Client: The target is an Hpt domain-containing protein from Lentihominibacter.

Target sequence: MEYIWSEPNAEQNASTSICDVDQGIRNMGNNPDLFRKHFNKFKENSGKIVRELDKHISNSDYSNASILCHSIKGLSGMLGLTTLHLHMKDAEYFFHELAQQLEHAPDALIHAHKHVQKITHQLVIDLGQVCETEF

Starting minibinder: SDEEVERILREILAEAEEDERDPAMAAFVLLAFAIPFEGLDDEQADRLLERIVERYPDDAERLREAYEQFKEWR

The predicted pose of the binder on its target:
């Protein structure tokens, strides 16, 4: 079980520490207005992301937790959210492996619960930083 | 379902047309957001991309490249 961590950099510009803005703009056809619009849309949906992950975890549905992480990994890559992209990649892998382990070792969750909590806590931190970012 | 895909397509294209600069790319970005928030599987996402390409055929190569890059991030 891997420890997922991301400490905010000492940089004063939040967009520089969490987002490769130039890459995000390039991914959207070099259109800064399109990037800004959809970055803001992502901010508006951040609460839903947390609620859906919490729902899957509370149902012990780690397969769907992994699928959600997979989808957010894609959006974060497109938006240039490099830190969130990395964290979702690691979370996707962890939830996928946990789902498979539980099929043949039902007590695997006993050893995984702290890491599940770390993933959800880190997601709240990451999305909080996104929500504080303005363009 | 086919009805759900058609509804999502109509919503994507209606909003994409509001982007006077680059409606084709706007449609692609809207598809990318729809995948997690509408619960689209890979087949539905592929179908929607091809429908977007049909709407903006002059942008077909650019749209397919963006979609393949998006799939590589996922």
């Amino acid at each position: 079980m891997e420890y997922i961590w991301s400490e905010p950099n000492a940089e004063q510009n939040a967009s520089t520490s969490i987002c490769d803005v130039d890459q995000g703009i390039r991914n959207m056809g070099n259109n800064p207005d399109l990037f800004r619009k959809h970055f803001n849309k992502f901010k508006e949906n951040s609460g839903k992301i947390v609620r859906e992950l919490d729902k899957h975890i509370s149902n012990s549905d780690y397969s769907n937790a992994s699928i959600l992480c997979h989808s957010i990994k894609g959006l974060s890559g497109m938006l240039g959210l490099t830190t969130l992209h990395l964290h979702m990649k690691d979370a996707e892998y962890f939830f996928h492996e946990l789902a498979q382990q539980l099929e043949h070792a039902p007590d695997a969750l006993i050893h995984a619960h702290k890491h599940v909590q770390k993933i959800t806590h880190q997601l709240v931190i990451d999305l909080g930083q996104v929500c504080e970012t303005e363009f | 379902s086919d009805e759900e895909v058609e509804r999502i397509l109509r919503e994507i294209l209606a909003e994409a047309e509001e982007d006077e600069r680059d409606p084709a790319m706007a449609a692609f970005v809207l598809l990318a957001f729809a995948i997690p928030f509408e619960g689209l599987d890979d087949e539905q996402a592929d179908r929607l991309l091809e429908r977007i390409v049909e709407r903006y055929p002059d942008d077909a190569e650019r749209l397919r490249e963006a979609y393949e890059q998006f799939k590589e991030w996922r």

Consultant: Every structure and change in binding I describe is a computed prediction, not a measurement.

Client: The first mutant combines F28N and W73S in the binder. What happens?

Consultant: The modelled interaction gets much weaker. The binder's F28, in helix 2, lies against target M78, while its W73, in helix 4, covers target N27, G77, M78 and H85. Asparagine makes no lasting contact, and serine only grazes the surface. Removing both rings probably leaves too little nonpolar contact, though their shares cannot be separated. The starting design remains the incumbent.

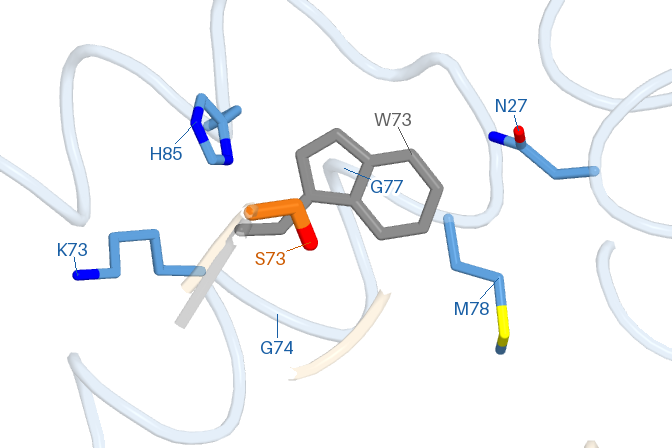
W73S is shown with target N27, G77, M78 and H85, with the old side chain gray, the new one orange and target residues blue. Each close-up shows one of several predicted models, with close polar atoms joined by dashes; the text counts only contacts that most of the models share.

Client: What about L30W with F33L, both in helix 2?

Consultant: Predicted affinity falls sharply. In the incumbent, L30 just brushes target H38 and K41, whereas F33 nestles among target H38, K41, F42, L75 and M78. The mutant has no reliable bound arrangement, so its contacts are unknown. Crowding by tryptophan or loss of the phenyl ring could be responsible.

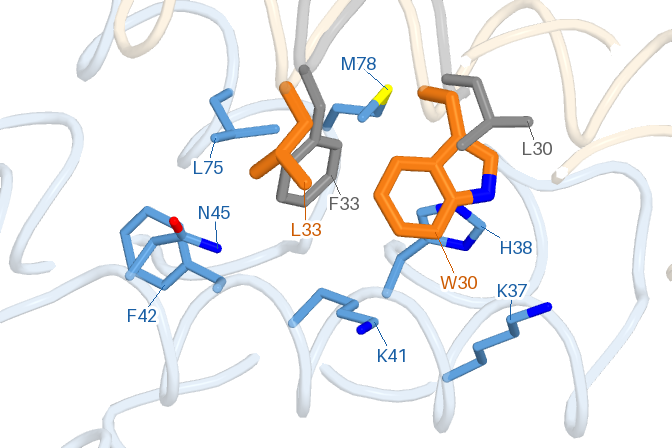
L30W and F33L are shown near target H38, K41, F42 and L75.

Client: And V29I, in the same helix?

Consultant: It comes out behind in the prediction. Isoleucine keeps valine's contacts with target M28, L34 and H38 and also reaches target M78, while the binder's M25 loses target G29. The contacts do not clearly explain the decline.

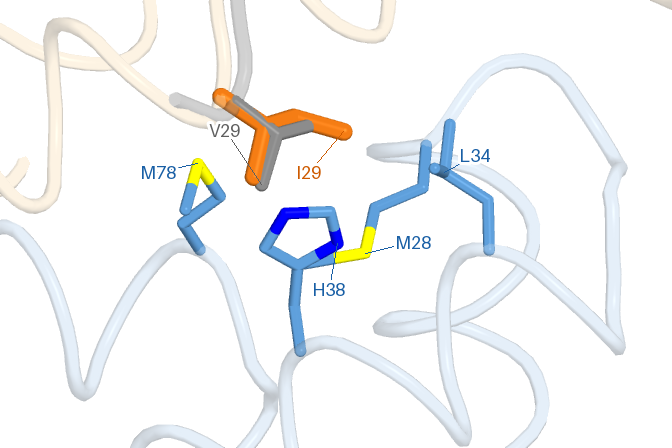
V29I is shown with target M28, L34, H38 and M78.

Client: How does A32M with F70L fare?

Consultant: The pair is predicted to impair binding severely. Methionine, in helix 2, touches target M78 as alanine does. In helix 4, F70 rests on target G74, L75 and M78, but leucine hardly reaches that patch. Glycine leaves room for a flat ring to lie close, so losing the ring may matter, although neither substitution is isolated.

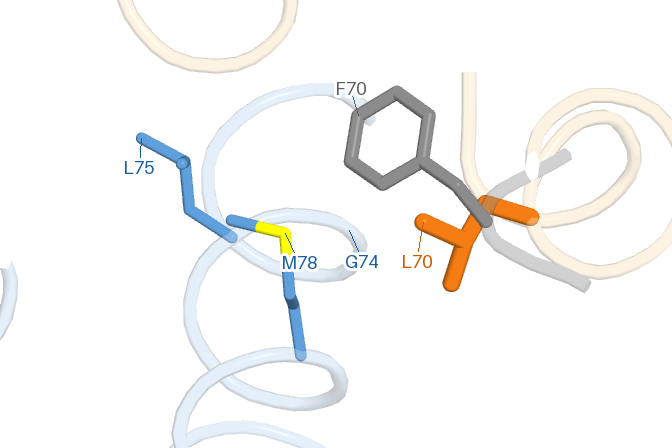
F70L is shown beside target G74, L75 and M78.

Client: What do D19S and R21E do in the loop before helix 2?

Consultant: Predicted affinity is essentially unchanged, and the incumbent stays. Serine drops aspartate's faint contact with target N31 and L34, and glutamate only skims target N31, where arginine packs. These peripheral contacts seem to contribute little here.

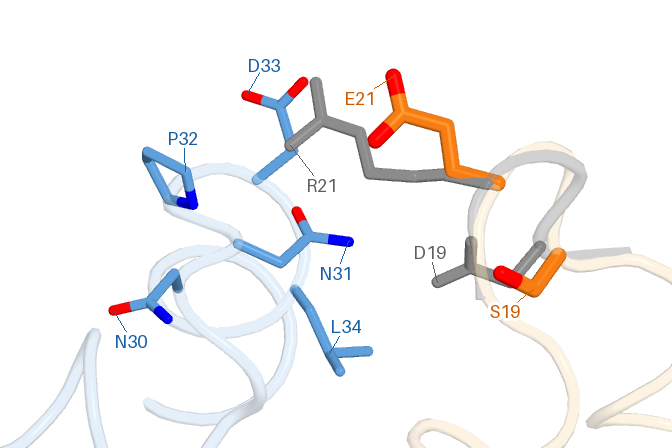
D19S and R21E are shown near target N31, D33 and L34.

Client: What about V29D?

Consultant: The modelled interaction gets far weaker, and no dependable docked structure emerges. Valine sits against target M28, L34 and H38, a largely nonpolar setting where burying a charged carboxylate would probably be costly.

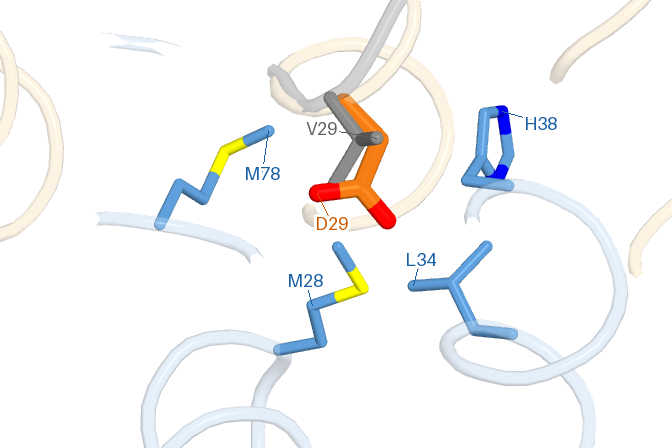
V29D is laid onto the incumbent's pose beside target M28, L34, H38 and M78.

Client: And A26I, also in helix 2?

Consultant: Predicted affinity drops steeply. Alanine scarcely meets target L34; isoleucine presses against it, while the binder's R21 loses target N31. Perhaps the branched side chain pushes the neighboring loop out of place. Added hydrophobic contact is no guarantee of a better fit.

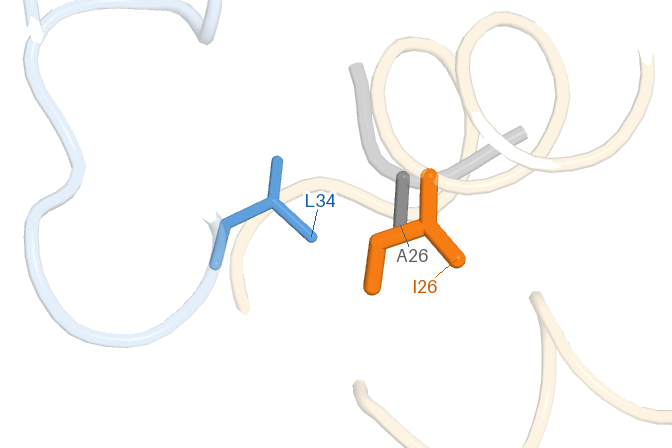
A26I is shown next to target L34.

Client: What does A32N do?

Consultant: It is predicted to impair binding. Asparagine still touches target M78, but the binder's F28 loses that methionine and its P36 trades target L75 for I72. The binder's E15 gains a salt bridge to target K41, yet the design still trails. A larger, polar group may sit awkwardly on this nonpolar patch.

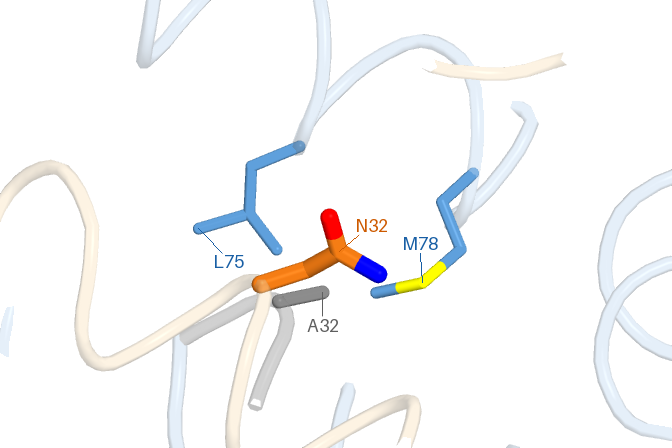
A32N is shown with target L75 and M78.

Client: How about L30N?

Consultant: Predicted affinity rises, and this mutant becomes the incumbent. Where leucine only brushes target H38 and K41, asparagine hydrogen-bonds to that histidine. A short amide plausibly suits this polar edge better, even though the binder's E15 loses its salt bridge to target K37.

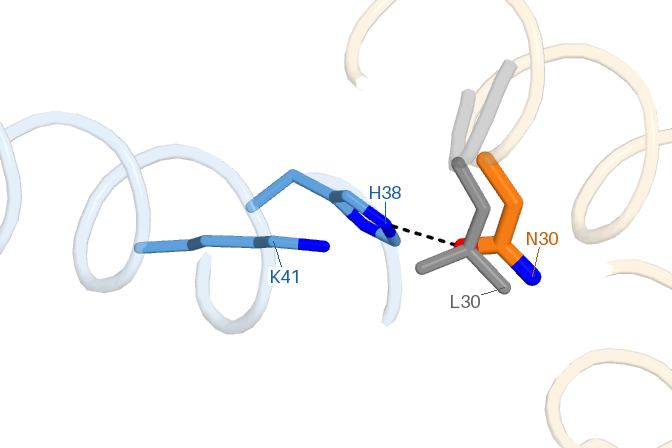
L30N is shown beside target H38 and K41.

Client: What happens with Q69R in helix 4?

Consultant: It comes out far behind in the prediction. Glutamine has no persistent target contact, and arginine only grazes target Q23 and N27. The binder's neighboring F70 loses target L75, but these small changes do not account for so large a fall.

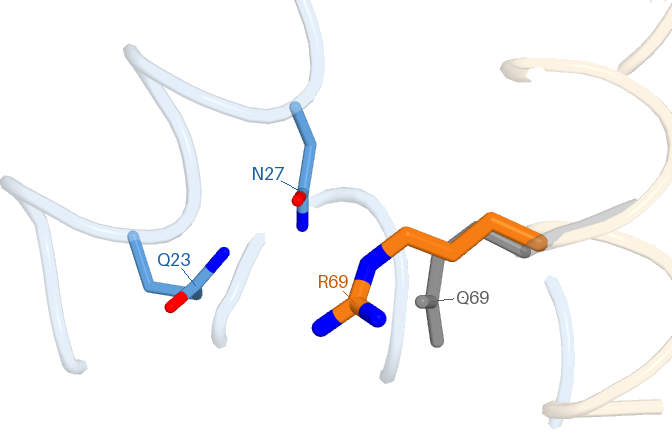
Q69R is shown near target Q23 and N27.

Client: And R21L with R74K?

Consultant: The modelled interaction gets weaker. The binder's R21 has no stable contact in this incumbent, and leucine merely skims target N31. At the binder's C-terminus, lysine retains arginine's packing on target H70 and the backbone hydrogen bond to target K73, but loses target G74. Keeping the positive charge is not enough in this pairing.

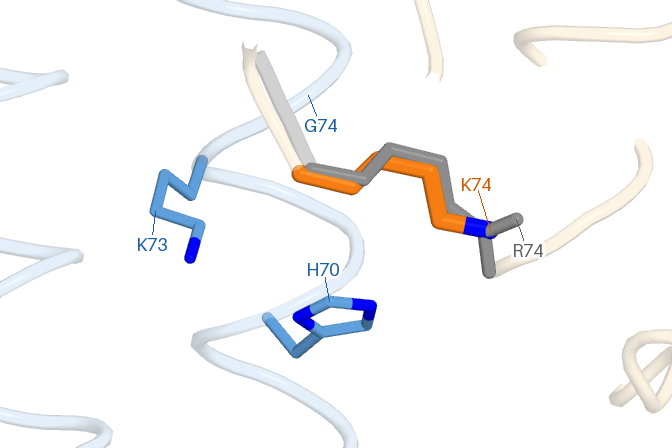
R74K is shown with target H70, K73 and G74.

Client: What about D19R with R74N?

Consultant: Predicted affinity falls a long way. The binder's D19 hydrogen-bonds to target N31 in this incumbent, and arginine gives that up. Asparagine at the terminus keeps the contacts with target H70 and K73, and swaps packing on target G74 for a hydrogen bond to its backbone. Even with a new salt bridge from binder E20 to target K37, the pair loses, and either substitution could be responsible.

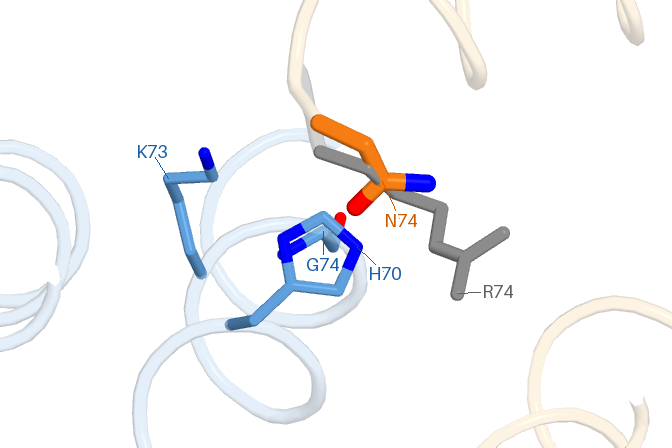
R74N is shown with target H70, K73 and G74.

Client: And R74Y alone?

Consultant: It is predicted to impair binding. Tyrosine preserves arginine's contacts and adds packing on target S71 and a backbone hydrogen bond to target H70. Those contacts do not explain the result, but with a single substitution it does suggest a preference for arginine over tyrosine.

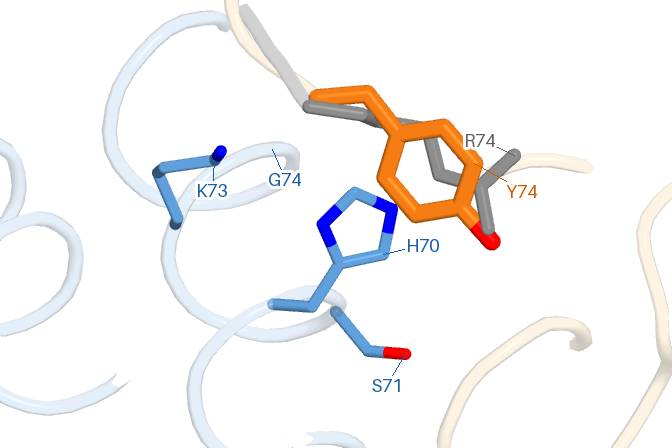
R74Y is shown with target H70, S71, K73 and G74.

Client: How does F28L with W73Y fare?

Consultant: The modelled interaction gets stronger, so both substitutions enter the incumbent. Leucine gives up phenylalanine's contact with target M78. Tyrosine covers target N27, G77, M78 and H85 as tryptophan does, lies against target G74 too, and hydrogen-bonds to target N27. A ring with a polar tip seems suited to this mixed surface, though the gain belongs to the pair.

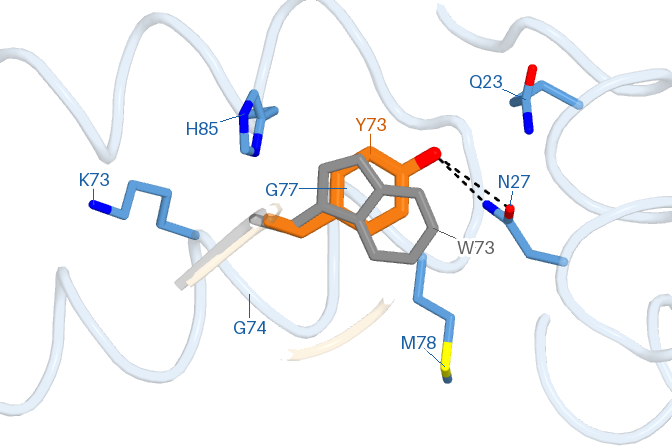
W73Y is shown with target N27, G74, G77, M78 and H85.

Client: What about F37L with F70N?

Consultant: The mutant comes out behind in the prediction. The binder's F37, in helix 2, lies on target N45, K48 and I49, whereas leucine contacts target L75 instead. Asparagine abandons the hold F70 has on target G74 and M78, and just brushes target N27. Both aromatic patches are vacated, and either loss could matter.

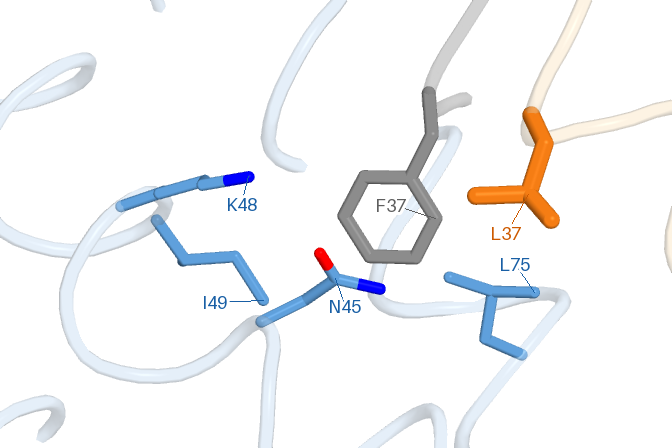
F37L is shown with target N45, K48, I49 and L75.

Client: And V29A with F33Y?

Consultant: Predicted affinity falls. Alanine keeps target M28 and H38 but loses target M78, which valine reaches in this incumbent. Tyrosine retains the phenyl ring's packing and adds hydrogen bonds to the backbone of target H38 and F42. The smaller alanine may fill its space poorly, or the hydroxyl may cost more to bury than its bonds return.

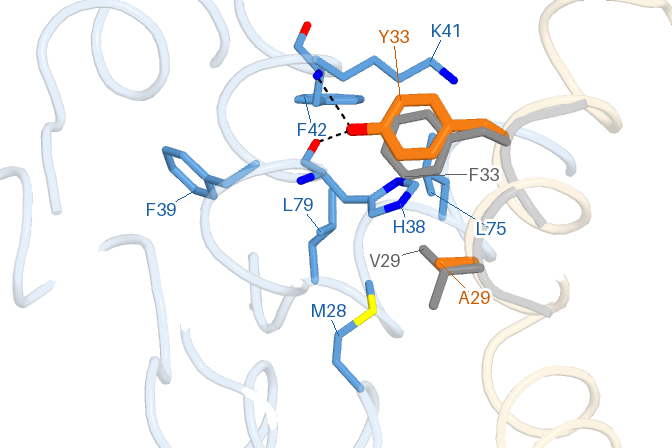
V29A and F33Y are shown with target M28, H38, K41, F42 and L75.

Client: What do N30L and Y73W do together?

Consultant: The modelled interaction gets much weaker. Both restore starting residues. Leucine loses the hydrogen bond to target H38, and tryptophan loses the one to target N27 while covering the same surface as tyrosine. This fits a role for those polar contacts, although only position 30 has been varied on its own.

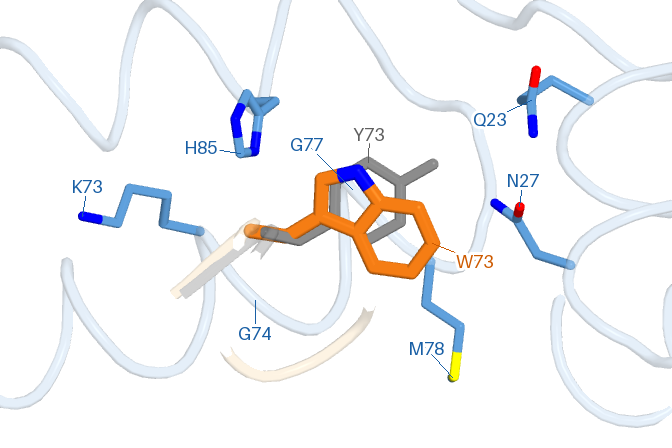
Y73W is shown with target N27, G74, G77, M78 and H85.

Client: What about F33H with I35M?

Consultant: The pair is predicted to improve binding and is carried into the incumbent. Histidine keeps the ring's packing on target H38, K41, F42 and L75, and hydrogen-bonds to target H38, while the binder's N30 loses its bond there. Methionine, also in helix 2, grazes target S71, where isoleucine makes no lasting contact. The binder's D42, in helix 3, gains packing and a hydrogen bond with target H70, though its R74 loses target G74. A polar ring may suit this partly polar pocket, but neither substitution can take sole credit.

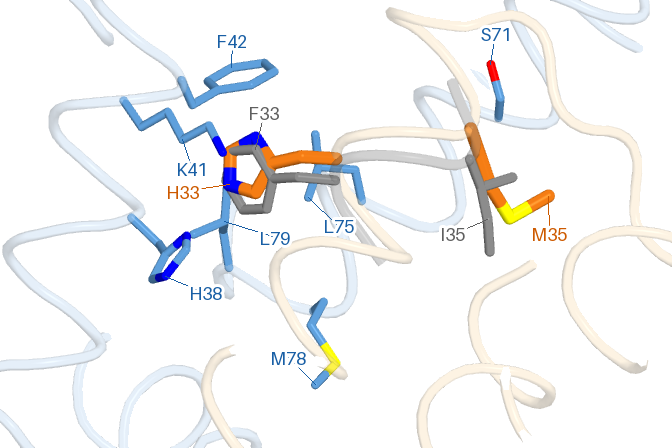
F33H and I35M are shown with target H38, K41, F42, S71 and L75.

Client: And V29L?

Consultant: The prediction comes out about level, so the incumbent stays. Leucine keeps valine's contacts with target M28 and H38 and adds target L34, while the binder's M25 loses target G29. The position appears to tolerate this larger nonpolar side chain without benefiting.

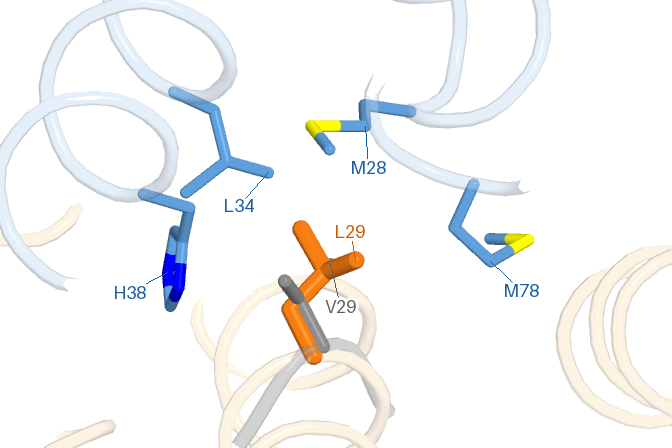
V29L is shown with target M28, L34, H38 and M78.

Client: Which design is best overall?

Consultant: The one carrying F28L, L30N, F33H, I35M and W73Y. Its predicted affinity is far above the starting design's, and its interface is modelled with confidence.

Final sequence: SDEEVERILREILAEAEEDERDPAMAALVNLAHAMPFEGLDDEQADRLLERIVERYPDDAERLREAYEQFKEYR

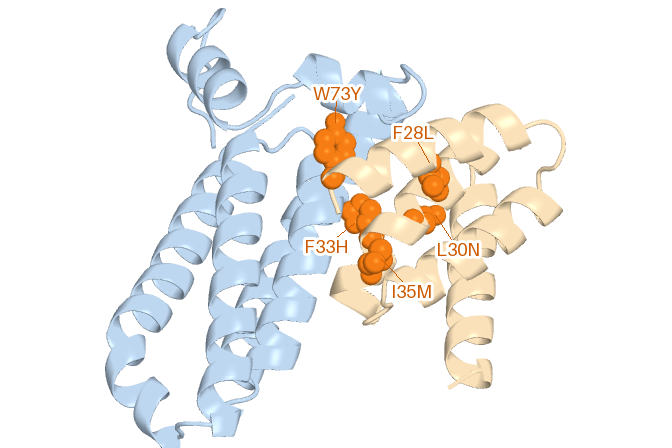
The final complex is shown with the target pale blue, the binder pale orange and side chains that differ from the start as orange spheres.

Client: What does this target want from a binder?

Consultant: The predictions favor nonpolar packing from helices 2 and 4, with well-placed polar groups alongside. In helix 2, the best design puts M25 against target M28, G29 and L34, valine at 29 against target M28 and H38, and F37 over target F42, N45, K48 and I49. Leucine serves about equally at 29. A hydrogen-bonding partner for target H38 is favored, first asparagine at binder position 30, then histidine at 33, whose ring also fills the pocket by target F42 and L75.

Near the C-terminus, the predictions favor phenylalanine at binder position 70 over target G74 and M78, tyrosine at 73 to cover target G77, M78 and H85 while bonding to target N27, and arginine at 74 beside target H70. The binder's D42 also meets that histidine, and its E15 and E20 pair with target K41 and K37. The preferences at binder positions 33, 37, 70 and 73 rest on paired substitutions, so they are less certain.

The predictions disfavor aspartate or isoleucine at binder position 29, isoleucine at 26, asparagine at 32, arginine at 69 and tyrosine at 74. They also count against combinations that strip the rings from 33, 37, 70 or 73.